# Tuning a minibinder against a DUF6894 domain

The binder covered an aspartate-rich surface of a DUF6894 domain-containing protein from Hyphomicrobiales. The site ran from one face of a helix across neighboring strands to loops bearing methionine, leucine, valine and isoleucine side chains.

Target sequence: MTHYFIDTFDGMLDVRDGIGAEFASYDRACAEARRAVRDMIRDYTDDGGSRPISVSVRNRDGKTVYALRLDLSESFDRDD

Starting minibinder, 75 residues: SEEAEEAVIERIRRPMREYEGGKEPPSAVYLRQIAFKYPDKIKEKYPDMGEEEISELSPEELMKLILEVLEESMQ

Folding the sequences together gives this model.
């Protein structure tokens, strides 16, 4: 088991993980971070949101070892 | 605001119903992100529940906490 911290930004609130959790591997920690982005995307589509979202994984030395950022943008050309 | 909180309540009720029907819950990381938007409401109901205590909650417990503190504030 290895300890990782998962930081998140949902377009409104930046949450720095001060506690972290034990993961079976680096790949498992990254998978958990991706799951969180998946769930945040659901809010994007349900609300019609246009805010960037992101996650990052930090090791116990404070180094970011994985990051994922999604930017959604919409473009409208009204049909009149 | 009350409109934003009603939207959050609905965003948690749907996955809660799906979970009760046997589906996997949302990630704890995502649910903690939502919970941390309401520190004053959580503290009002549970004065001893800080970041460490919230980080130990299961997805089910997090969904219940979020619904409890938001639904009470709507009364």
């Amino acid at each position: 088991m290895t300890h990782y911290f998962i930081d998140t930004f949902d377009g409104m609130l930046d949450v720095r993980d001060g506690i972290g959790a034990e993961f079976a591997s680096y790949d498992r920690a990254c998978a958990e971070a991706r799951r969180a982005v998946r769930d945040m995307i659901r809010d994007y589509t349900d609300d019609g949101g246009s805010r960037p979202i992101s996650v990052s994984v930090r090791n116990r030395d404070g180094k970011t070892v994985y990051a994922l950022r999604l930017d959604l943008s919409e473009s409208f050309d009204r049909d009149d | 605001s009350e409109e934003a909180e009603e939207a959050v309540i609905e965003r948690i009720r749907r996955p809660m119903r799906e979970y009760e029907g046997g589906k996997e819950p949302p990630s704890a990381v995502y649910l903690r992100q939502i919970a941390f938007k309401y520190p004053d409401k959580i503290k009002e109901k549970y004065p001893d529940m800080g970041e460490e205590e919230i980080s130990e909650l299961s997805p089910e417990e997090l969904m219940k906490l979020i619904l409890e503190v938001l639904e009470e504030s709507m009364q």

All structures and outcomes here were computed from models of the interface, and none was measured. Each variant was made from the incumbent, the best design up to that point, and compared with it.

## Helix 2 and its neighbors

The first variant paired R14L in the binder's helix 1 with K37F in helix 2, and was predicted to be deleterious. R14 had no consistent partner, and leucine only grazed target R42. Phenylalanine still lay against target L13, as K37 had, but could not reproduce the salt bridge to target D10. The lost charge pair was a plausible cause, though neither edit was tried alone.

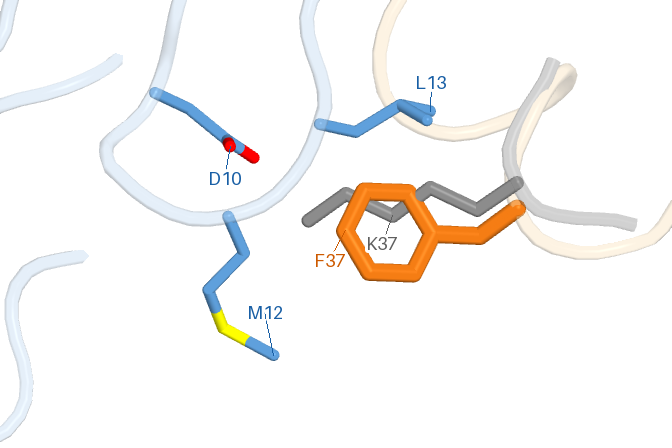
K37F beside target D10, M12 and L13, with the old side chain in gray, the new one in orange and target residues in blue. These views use one predicted model apiece and draw its polar contacts as dashes; the description keeps to bonds found in a majority of the models.

R11Y in helix 1 and Q33K in helix 2 were together predicted to be strongly deleterious. R11 had formed a salt bridge with target D43, while Q33 had hydrogen-bonded to target T8, D10 and the L13 backbone. The variant could not be placed reliably on the target, so its contacts and each edit's share of the loss remained unknown.

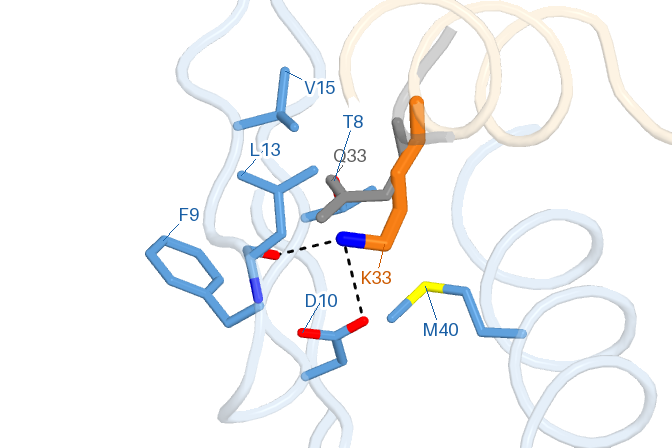
Q33K with target T8, D10, L13 and V15.

Combining E24R, in the loop before helix 2, with F36I in that helix was predicted to be deleterious. E24 had only brushed target R35, whereas arginine pressed against it, bringing like charges together. Isoleucine preserved the contact of F36 with target V15. Repulsion seemed the likelier explanation, but the two edits were not separated.

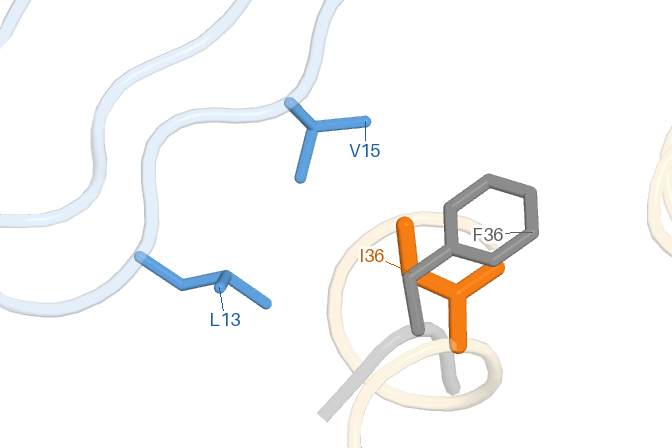
F36I near target L13 and V15.

On its own, F36L was predicted to be neutral. Leucine took over the contact with target V15, suggesting that an aromatic ring was not essential there. Binder R32 also gained a salt bridge to target D17 and a hydrogen bond to the target's I6 backbone, without a net advantage. The starting design remained the incumbent.

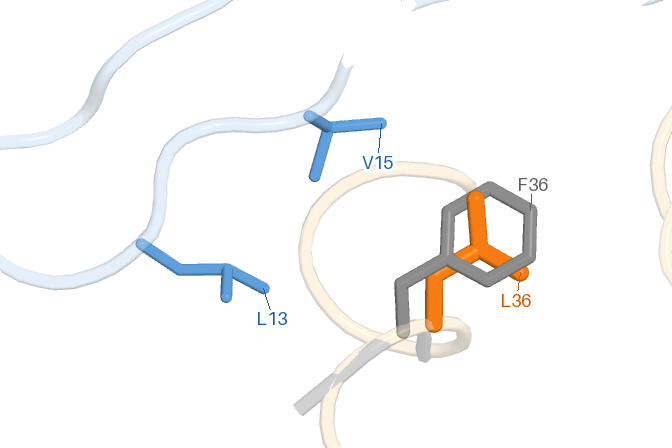
F36L near target L13 and V15.

Q33N in helix 2, together with E51D in helix 4, was predicted to be strongly beneficial. Each edit shortened a side chain by one carbon. N33 kept the hydrogen bond to target T8 and the contact with V15, but exchanged bonds to target D10 and the L13 backbone for one to the I6 backbone. D51 stayed against target I19, losing both a hydrogen bond to the target's G18 backbone and a close approach to the like-charged D17.

The binder also shifted. Its A7 met target M12, and its R11 engaged both the side chain and backbone of target D10, while its V29 and Y30 left target A36 and D43, respectively. The shorter side chains may have eased repulsion and freed D10 for the arginine, though neither edit could be credited alone. Both were carried forward in the new incumbent.

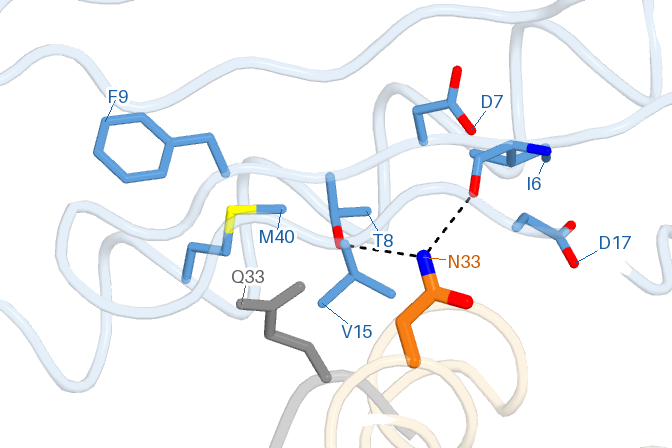
Q33N among target I6, D7, T8 and V15.

## Along the target's helix

For S27L, in the loop before helix 2, the predicted effect was strongly deleterious. Serine had rested against target R35 and hydrogen-bonded to target D39 through both backbone and side chain. Leucine lacked the hydroxyl and was probably too bulky, although no dependable binding arrangement emerged to confirm this.

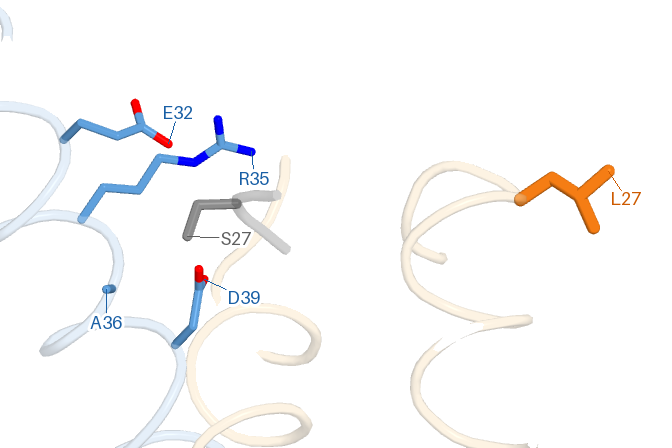
S27L, with the variant laid onto the earlier design's pose, beside target R35, A36 and D39.

R11N in helix 1 was predicted to be highly deleterious. Asparagine still touched target D43, but lost arginine's bonds to target D10 and its contact with M12. The binder moved, taking its A7 away from target M12 and bringing its R14 near the like-charged target R42. A short, neutral side chain apparently could not span this site.

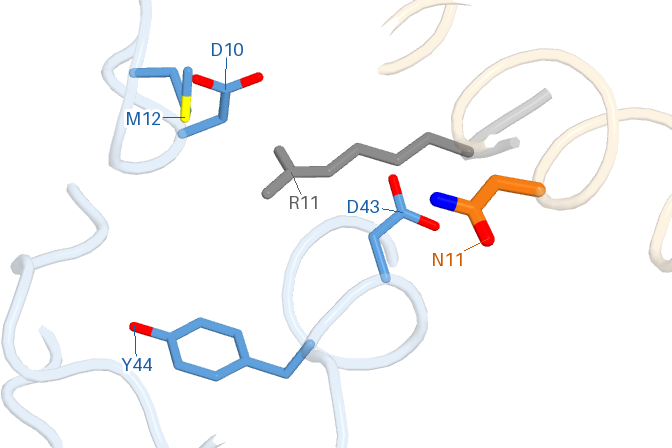
R11N with target D10, M12, D43 and Y44.

The loop edit P26A came out neutral in the prediction and was not kept. Proline had leaned on target D39, which alanine scarcely reached, and binder S27 lost a hydrogen bond to the same aspartate. Neither the ring nor that particular bond seemed indispensable.

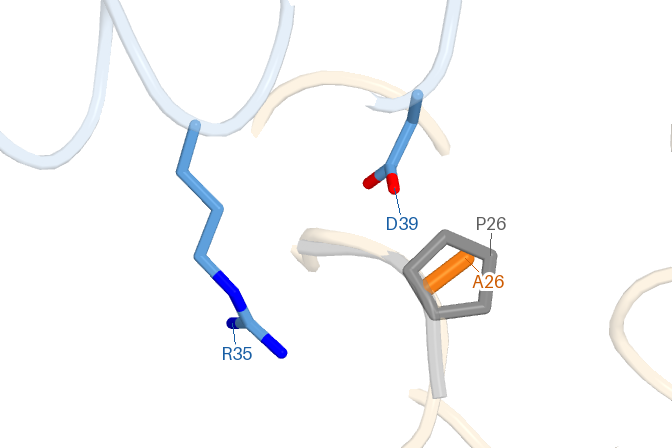
P26A beside target R35 and D39.

Early in helix 2, V29N was predicted to be strongly deleterious. Valine had nestled against target I6 and E32, and asparagine retained only I6. As the binder shifted, its Y30 regained target D43, but its R11 lost the bonds to target D10 and its A7 left target M12. A polar amide was probably a poor match for the nonpolar surface of target I6.

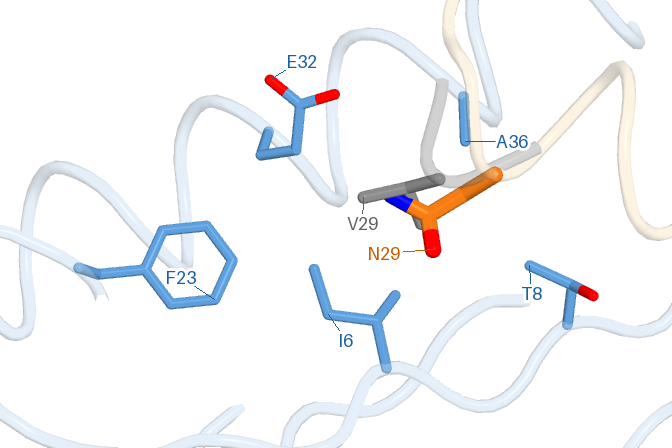
V29N among target I6, F23, E32 and A36.

Making R11K in helix 1 along with Y30F in helix 2 was predicted to be highly deleterious. Lysine kept the salt bridge to target D10 and the contact with M12, but lost the D10 backbone bond and the contact with D43. Phenylalanine remained against target A36, D39 and M40, but no longer reached D10. Arginine's branched, hydrogen-bonding tip, tyrosine's hydroxyl, or both may have mattered.

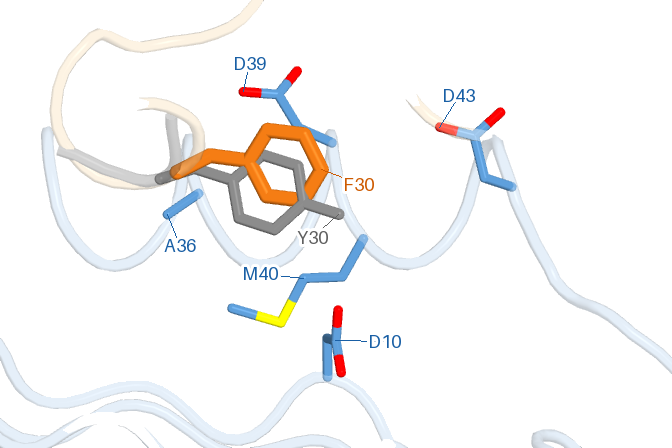
Y30F with target D10, A36, D39 and M40.

## Around the target's strands and loops

Y38I, in the loop after helix 2, was predicted to be strongly deleterious. Tyrosine had only skimmed target L13 and isoleucine had no regular partner, so the local contacts did not explain so large a loss. The effect may have been indirect: binder A7 lost target M12 and binder R11 lost its bonds to target D10, although other contacts formed along the target's helix.

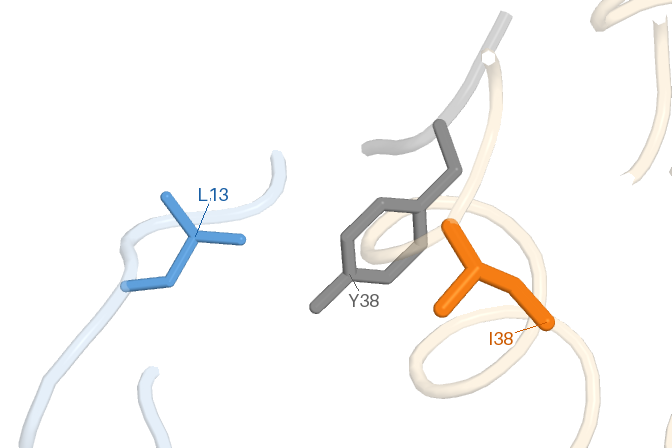
Y38I near target L13.

The prediction for V29K in helix 2 was strongly deleterious. It put a long, charged side chain where compact valine had met target I6 and E32, and the variant had no trustworthy placement. Together with V29N, this suggested a preference for a small nonpolar residue despite the nearby acid.

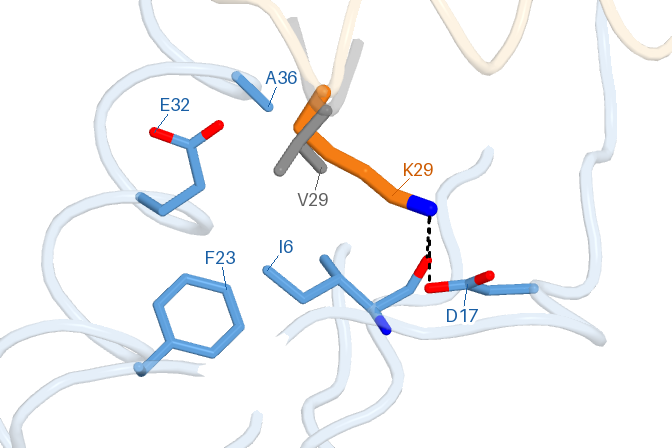
V29K with target I6, D17, E32 and A36.

In helix 4, D51I was predicted to be deleterious. Both side chains touched target I19, so the contacts offered no clear reason. A hydrophobic neighbor was evidently not enough to favor a hydrophobic replacement.

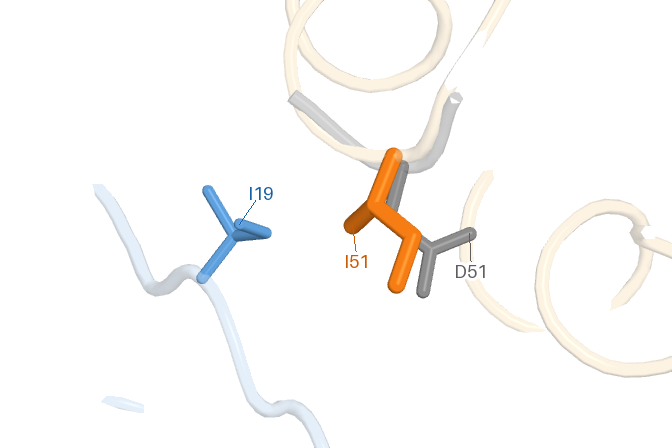
D51I beside target I19.

R32F in helix 2 was predicted to be highly deleterious. In the incumbent, arginine formed a salt bridge with target D17 and a hydrogen bond with the target's G20 backbone. A phenyl ring could supply neither, and the way this variant sat on the target was uncertain.

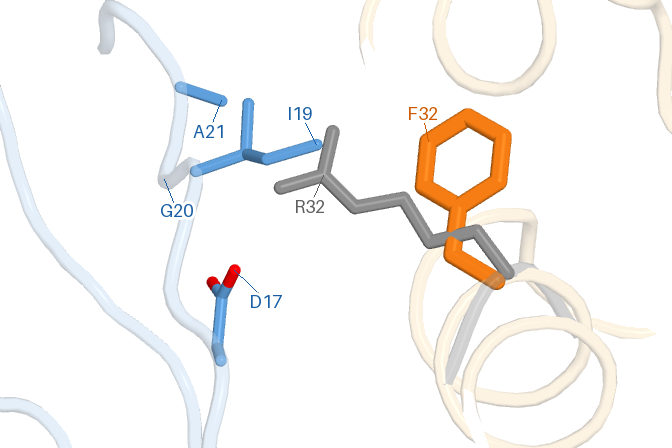
R32F with target D17, I19, G20 and A21.

At the same position, R32A had a strongly deleterious predicted effect. Alanine gave up the bonds to target D17 and G20 and made no lasting contact of its own. Because small and large nonpolar replacements both fared poorly, the loss of arginine's polar interactions was a better explanation than crowding alone.

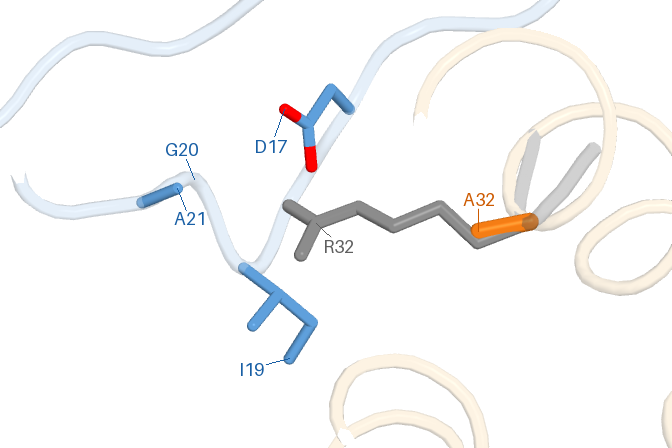
R32A with target D17, I19, G20 and A21.

## The face of helix 1

R11H was predicted to be strongly deleterious. Histidine touched target D43 but missed D10 and M12, and binder I34 lost target L13. New bonds from binder E24 and Y30 to the target's helix did not compensate. Like the other variants at position 11, this was consistent with a need for arginine's combination of reach, charge and hydrogen bonding.

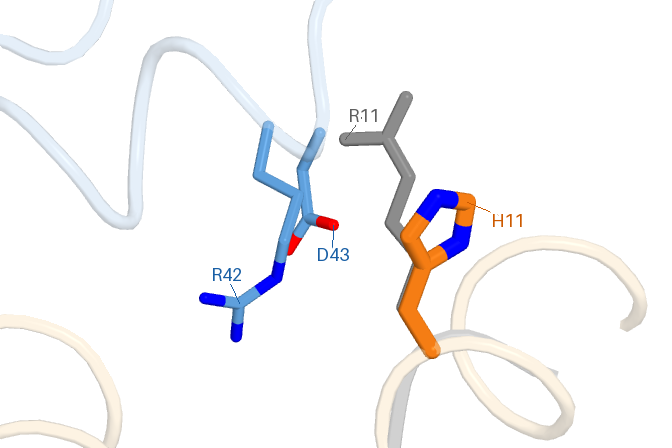
R11H, with the old binder laid onto the new pose, near target R42 and D43.

Near the start of helix 1, A4I was predicted to be beneficial. Alanine already touched target M12, and isoleucine kept that partner, probably covering more of the flexible, nonpolar methionine. The edit was carried forward.

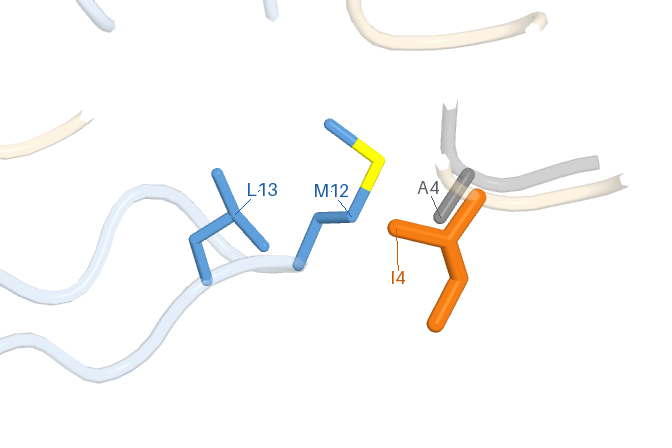
A4I beside target M12 and L13.

## The interface as a whole

The best design combined A4I, Q33N and E51D, a set predicted to be strongly beneficial relative to the start, and its interface was modelled with confidence.

Final sequence: SEEIEEAVIERIRRPMREYEGGKEPPSAVYLRNIAFKYPDKIKEKYPDMGDEEISELSPEELMKLILEVLEESMQ

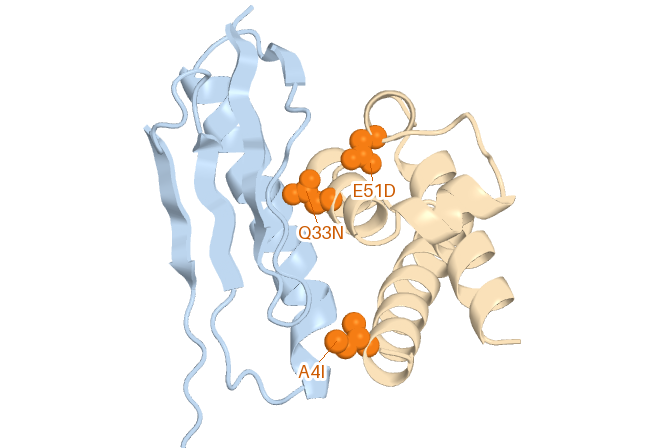
The final complex, with the target in pale blue, the binder in pale orange and the side chains changed by A4I, Q33N and E51D as orange spheres.

The predictions favored arginines that paired with a target aspartate while also bonding to backbone: binder R11 at target D10, and binder R32 at target D17 and G20. In the final model, R11 also formed a salt bridge with target D47. The short polar residues N33 and D51 were favored as a pair, the first bonding to target I6 and T8 and the second resting on target I19.

Along the target's helix, the preferred binder kept a small serine at 27, a compact nonpolar valine at 29 and tyrosine at 30, though the tyrosine was never edited alone. Against target M12, isoleucine at binder position 4 was favored over alanine. Binder positions 26 and 36 tolerated alanine and leucine, respectively.

The predictions argued against replacing R11 or R32, adding bulk at 27, making 29 polar or charged, and putting isoleucine at 38 or 51. More tentatively, they disfavored placing a positive charge beside target R35.